# Reshaping an antibody against a Pseudomonas Cro/CI regulator

The target was a Cro/CI family transcriptional regulator from Pseudomonas, possibly just one domain of it: MVRQITLSQFATEKGQTKAGNLLGMTQSSVNKALQAGRDVFVTEHADGSFTAEELRPFPVQSAKRSRRRMLPIS

The binder began as this antibody Fv: VH: EVQLVESGGGLVQPGGSLRLSCAASGFTSSIYSIHWVRQAPGKGLEWVARILPYMSVIRYADSVKGRFTISADTSKNTAYLQMNSLRAEDTAVYYCAKIDYQSPEEESEVWGQGTLVTVSS VL: DIQMTQSPSSLSASVGDRVTITCRASQDLLYDDDNELAWYQQKPGKAPKLLIYWADNLASGVPSRFSGSGSGTDFTLTISSLQPEDFATYYCQQTYQTPRTFGQGTKVEIK

The site combined a hydrophobic patch, Phe41 and Leu55, with loops spanning Gly37 to Asp39 and Arg56 to Phe58. The heavy chain covered the patch and paired its Arg50 with target Asp39, while light-chain acids met target Arg38 and Arg56.

Every structure and outcome here was computed, and none was measured in an assay. Numbering runs sequentially along each chain, and antibody residues are labelled heavy or light.

## The light-chain loops

Step 1 changed light threonine 98 to tyrosine, and the predicted grip on the target was tighter than before. Threonine had only grazed target Ala36, whereas tyrosine made a backbone-to-backbone hydrogen bond with it. The pose shifted: heavy Arg59 gained a hydrogen bond to the target Gly37 backbone, and light Tyr96 left target Lys32 and Ala36. Since the new bond at position 98 used main-chain atoms, the ring probably helped by reseating CDR-L3. This became the best design so far.

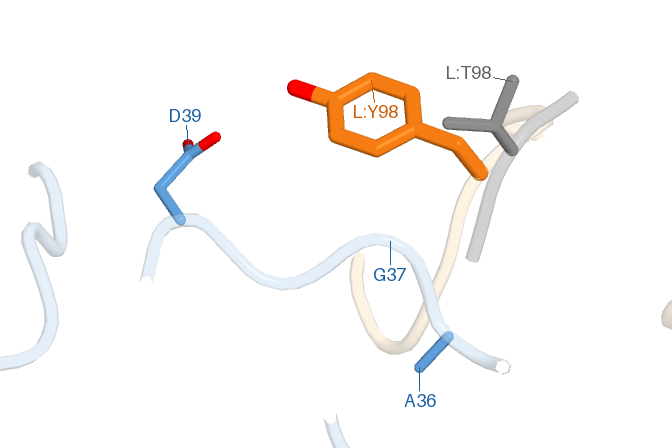
Light threonine 98 to tyrosine near target Ala36, Gly37 and Asp39, with the old side chain gray, the new one orange and target residues blue. Dashes in these pictures mark polar contacts in a single prediction; the discussion ignores those that don't recur across predictions.

Step 2 changed light alanine 59 to glutamate, leaving the modelled association on par with the best design so far. Neither residue kept in contact with the target, so the added charge apparently had no partner. Alanine stayed.

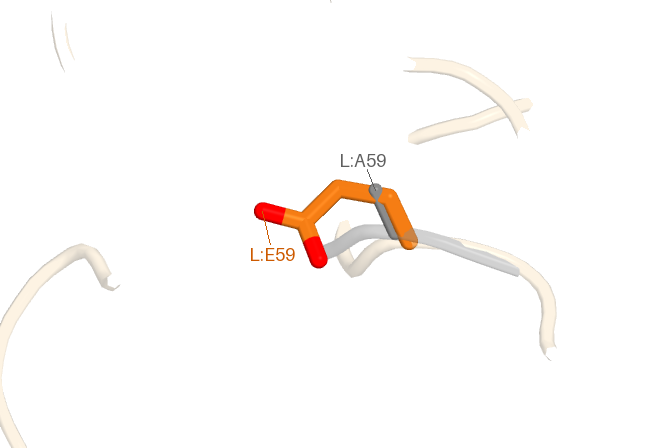
Light alanine 59 to glutamate, with no target residue close enough to draw.

Step 3 changed light tyrosine 31 to glutamate, and predicted binding deteriorated sharply. Tyrosine had rested against target Arg38 and Glu54, hydrogen-bonding to the latter. The variant could not be placed reliably, so its contacts were unknown. Losing the ring and its hydroxyl was a likely cause, perhaps compounded by repulsion from Glu54. Tyrosine stayed.

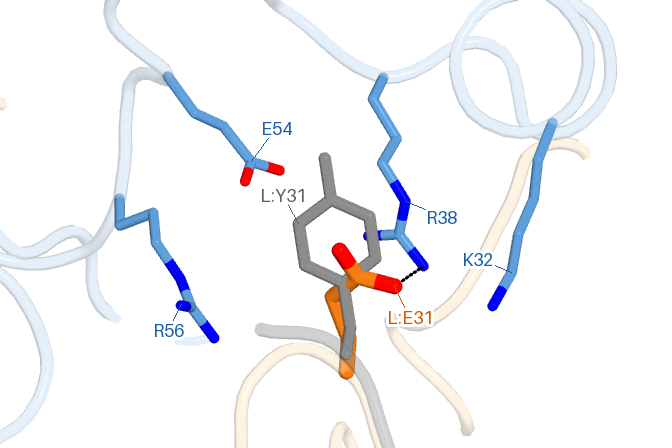
Light tyrosine 31 to glutamate beside target Lys32, Arg38, Glu54 and Arg56.

Step 4 changed light tryptophan 54 to phenylalanine, and the computed grip was about as tight as before. Tryptophan had touched target Arg56 and Phe58, while the smaller ring met Arg68 instead. Light Asp34 settled against target Arg56 and heavy Met55 against target Thr6, possibly compensating. Tryptophan was kept.

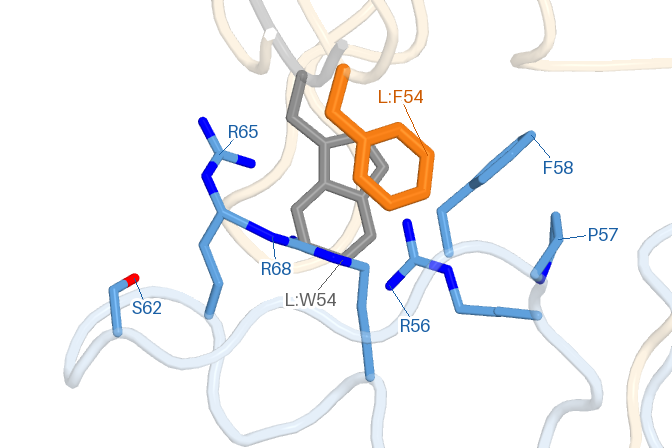
Light tryptophan 54 to phenylalanine among target Arg56, Phe58, Arg65 and Arg68.

## The heavy-chain loops

Step 5 changed heavy proline 53 to leucine, and the predicted association was favored over the best design so far. Neither residue held a target contact, but heavy Leu52 gained one with target Asp39, heavy Tyr54 with target Phe41, and light Tyr31 with target Arg56. Proline restricts the backbone, so replacing it may have let CDR-H2 fit more closely. The substitution was carried forward alongside light Tyr98.

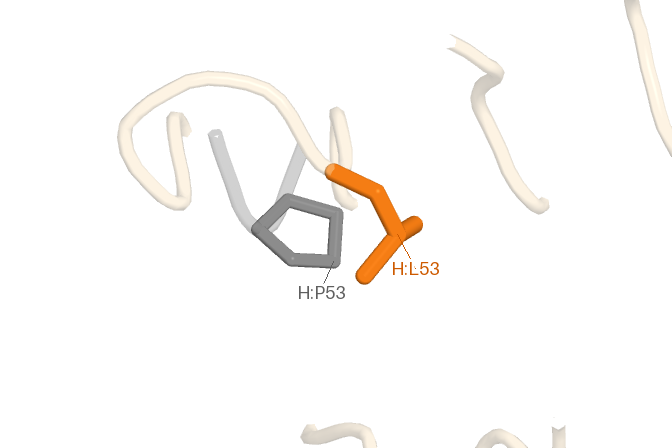
Heavy proline 53 to leucine, with no target residue near enough to show.

Step 6 changed heavy aspartate 100 to glycine, and modelled binding worsened. Aspartate had brushed target Pro57, and glycine brushed Pro57 and Phe58. Light Asp32 gained a salt bridge to target Arg67, but heavy Ile31 lost target Leu55 and light Trp54 lost target Arg56. Glycine's flexibility may have unsettled CDR-H3, and it was not adopted.

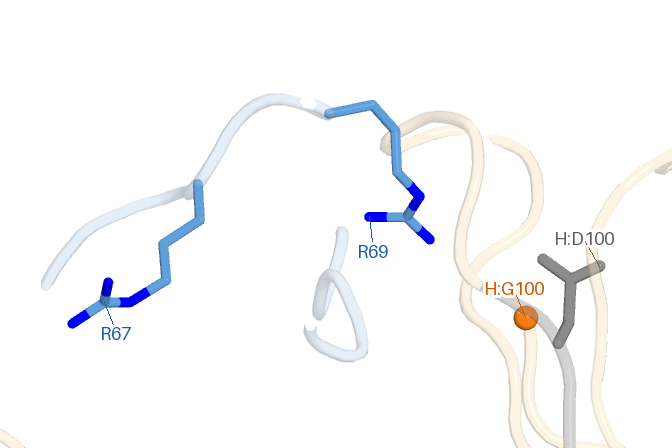
Heavy aspartate 100 to glycine near target Arg67 and Arg69.

Step 7 changed heavy isoleucine 31 to phenylalanine, and the predicted grip was far looser. Isoleucine had nestled against target Leu55, while phenylalanine found no lasting contact. Both are hydrophobic, which suggested that shape mattered here. Isoleucine remained.

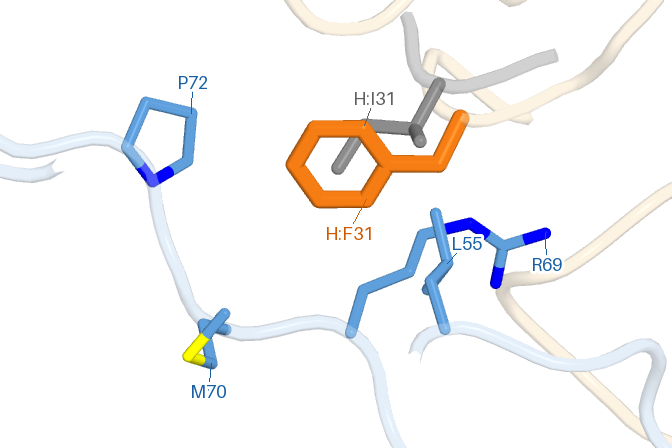
Heavy isoleucine 31 to phenylalanine near target Leu55, Arg69 and Met70.

Step 8 changed heavy tyrosine 101 to valine, and the computed association was strongly disfavored. Tyrosine had stretched across target Leu55, Arg56 and Pro57, but valine only skimmed Arg56 to Phe58. The pose moved, separating heavy Ile31 from target Leu55 and heavy Ile99 from target Pro57. A new salt bridge between heavy Arg59 and target Asp39 did not make up the loss. Valine seemed too small to cover this stretch and was dropped.

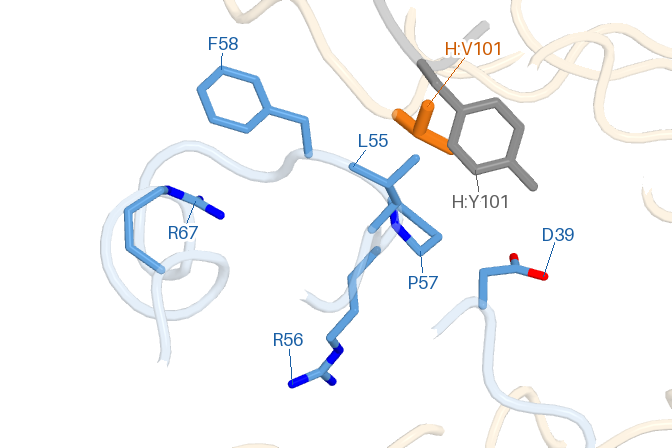
Heavy tyrosine 101 to valine beside target Leu55, Arg56, Pro57 and Phe58.

## Around Phe41 and Pro57

Step 9 changed heavy leucine 52 to histidine, and predicted binding fell steeply. Leucine had sat among target Asp39, Phe41 and Leu55, and with histidine no dependable pose emerged. A flat, polar ring plausibly fitted this largely hydrophobic spot poorly. Leucine stayed.

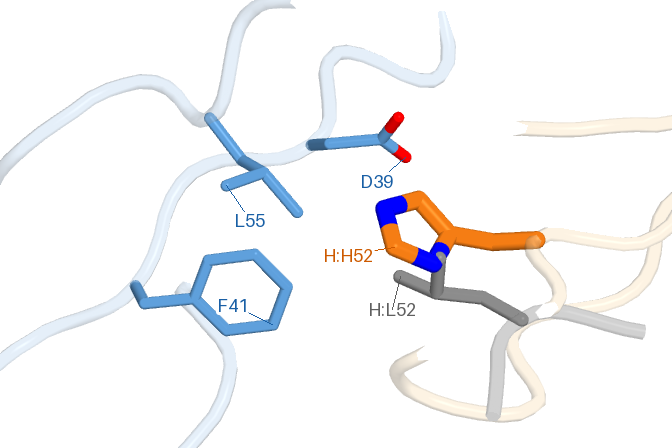
Heavy leucine 52 to histidine among target Asp39, Phe41 and Leu55.

Step 10 changed heavy tyrosine 54 to asparagine, and the modelled grip was much looser. Tyrosine had hydrogen-bonded to target Gln4 while lying against Gln4, Phe41 and Leu55. Asparagine, presumably too short, held none of these. Light Asp32 and Asp56 formed salt bridges with target Arg69 and Lys64, respectively, without rescuing the variant, which was set aside.

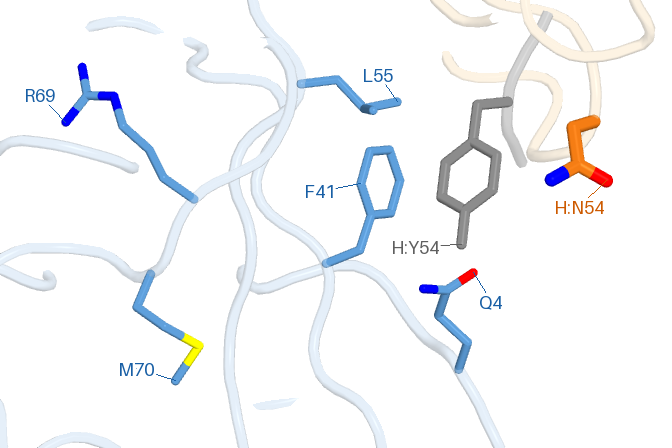
Heavy tyrosine 54 to asparagine near target Gln4, Phe41 and Leu55.

Step 11 changed heavy leucine 52 to isoleucine, and the predicted association was heavily disfavored. Isoleucine kept target Asp39 and Leu55 but missed Phe41. Heavy Tyr54 also lost target Phe41 and its hydrogen bond to Gln4, and light Trp54 lost target Arg56. These side chains are isomers, so branching closer to the backbone apparently spoiled the fit. Leucine was retained.

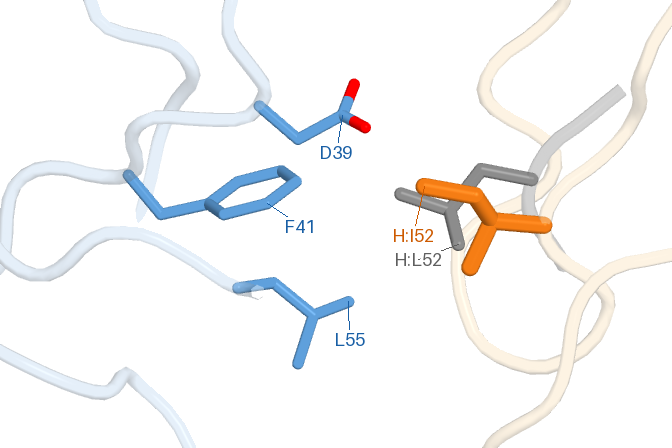
Heavy leucine 52 to isoleucine among target Asp39, Phe41 and Leu55.

Step 12 changed heavy glutamine 102 to threonine, and computed binding was essentially unchanged. Glutamine had only glanced off target Arg69, and threonine made no stable contact, so little seemed to depend on that touch. Glutamine stayed.

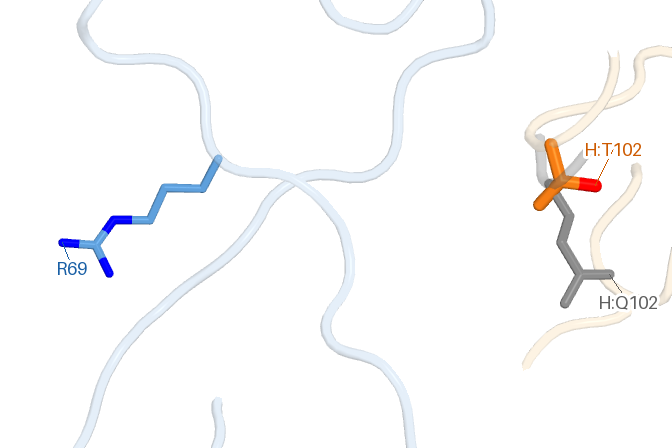
Heavy glutamine 102 to threonine near target Arg69.

Step 13 changed heavy leucine 52 to proline, and the predicted grip was far weaker. Leucine's fit among target Asp39, Phe41 and Leu55 gave way to a complex too uncertain to interpret. Like histidine and isoleucine, proline probably could not reproduce leucine's shape, and it may also have distorted the backbone. It was discarded.

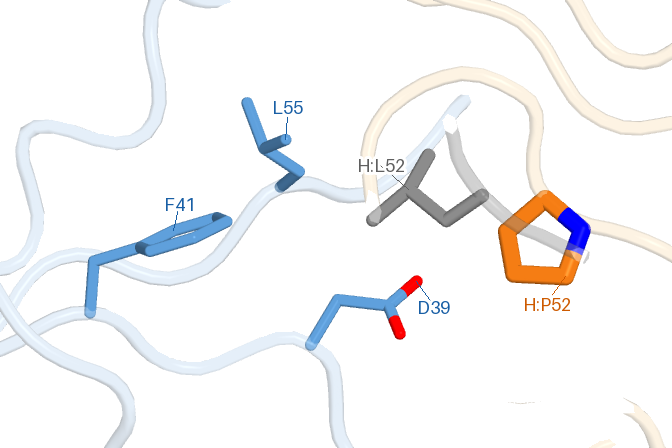
Heavy leucine 52 to proline beside target Asp39, Phe41 and Leu55.

Step 14 changed heavy tyrosine 101 to asparagine, and the modelled association was strongly disfavored. Where tyrosine had covered target Leu55 to Pro57, asparagine merely grazed Phe58 and Val60. As with valine, the pose shifted and heavy Ile31 and Ile99 lost their partners. A polar and a nonpolar replacement faring alike pointed to the missing ring, and tyrosine stayed.

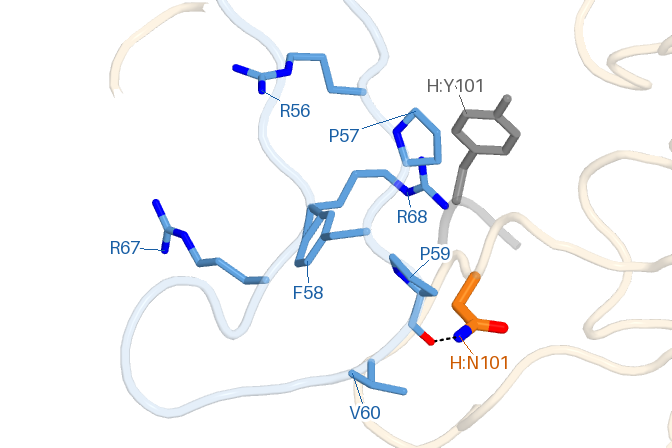
Heavy tyrosine 101 to asparagine near target Arg56, Pro57, Phe58 and Val60.

## Beside Arg38, Gly37 and Leu55

Step 15 changed light tyrosine 31 to leucine, and predicted binding deteriorated greatly. Leucine kept tyrosine's contact with target Arg56 but lost Arg38 and Glu54, hydrogen bond included. Salt bridges from light Asp34 to target Arg56 and from light Glu36 to target Arg38 broke, and light Trp54 left Arg56. Taken with the glutamate result, this suggested that the tyrosine helped organize the surrounding charges. It was kept.

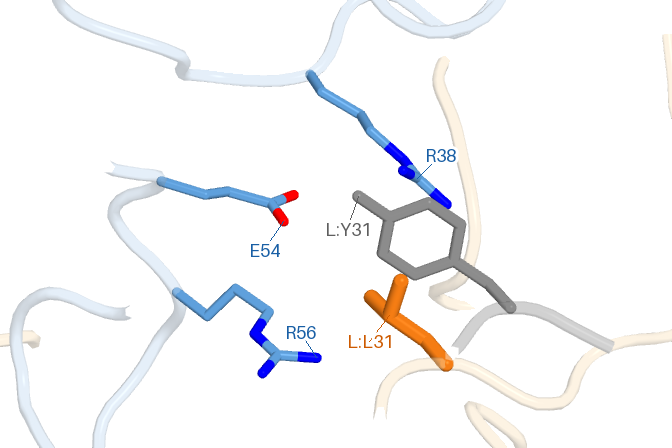
Light tyrosine 31 to leucine beside target Arg38, Glu54 and Arg56.

Step 16 changed light tyrosine 98 to histidine, and the computed grip was looser. Histidine preserved the backbone bond with target Ala36 and hydrogen-bonded to the backbone of Gly37, where tyrosine had lain against that residue. Light Trp54 also lost target Arg56. Tyrosine's larger surface may have been worth more than the added bond, and it remained.

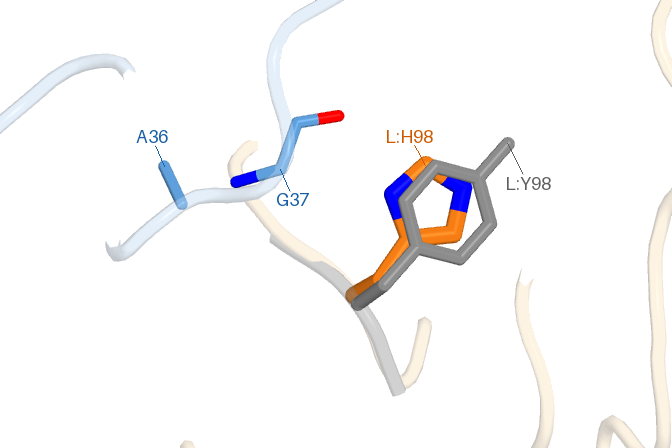
Light tyrosine 98 to histidine next to target Ala36 and Gly37.

Step 17 changed heavy isoleucine 31 to leucine, and the predicted association was disfavored, though less than with phenylalanine. Both isomers touched target Leu55. Light Trp54 lost target Arg56, but that had also happened in step 4 at no clear cost, so the contacts left this result unexplained. Isoleucine was kept.

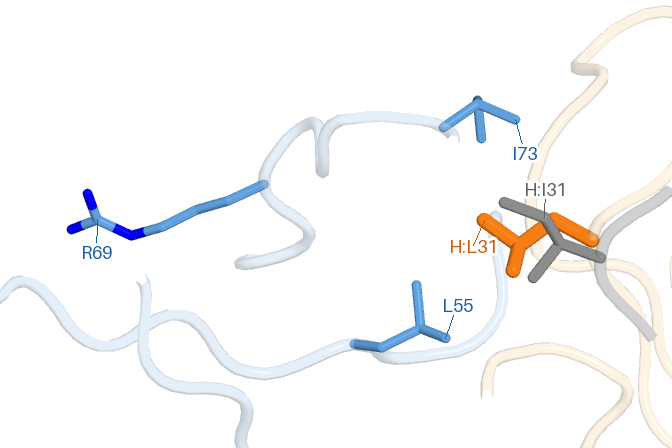
Heavy isoleucine 31 to leucine near target Leu55, Arg69 and Ile73.

## The whole interface

The best design overall came from step 5 and carried light threonine 98 to tyrosine and heavy proline 53 to leucine. It was predicted to bind far better than the start, with moderate confidence in the modelled interface.

Its sequence was: VH: EVQLVESGGGLVQPGGSLRLSCAASGFTSSIYSIHWVRQAPGKGLEWVARILLYMSVIRYADSVKGRFTISADTSKNTAYLQMNSLRAEDTAVYYCAKIDYQSPEEESEVWGQGTLVTVSS VL: DIQMTQSPSSLSASVGDRVTITCRASQDLLYDDDNELAWYQQKPGKAPKLLIYWADNLASGVPSRFSGSGSGTDFTLTISSLQPEDFATYYCQQTYQYPRTFGQGTKVEIK

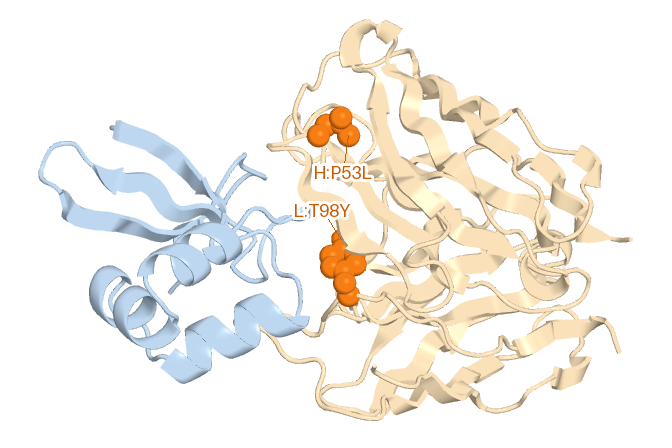
The final complex, with the target pale blue, the binder pale orange and side chains that differ from the start as orange spheres.

On the target's Phe41 and Leu55 patch, the predictions favored precise shapes: leucine at heavy 52, isoleucine at heavy 31, and a tyrosine at heavy 54 that also reached target Gln4. Leucine was preferred to proline at heavy 53, apparently for its effect on the loop.

They also favored tyrosine at heavy 101 across target Leu55 to Pro57, at light 31 against target Arg38, Glu54 and Arg56, and at light 98 beside target Ala36 and Gly37. Salt bridges from heavy Arg50, light Asp34 and light Glu36 completed the modelled interface, though those residues were never varied. Light 54, light 59 and heavy 102 each tolerated the one substitution tried.

By these predictions, a design should avoid shrinking the interface tyrosines, placing glycine at heavy 100, treating leucine and isoleucine as interchangeable, or counting on new salt bridges to replace lost packing.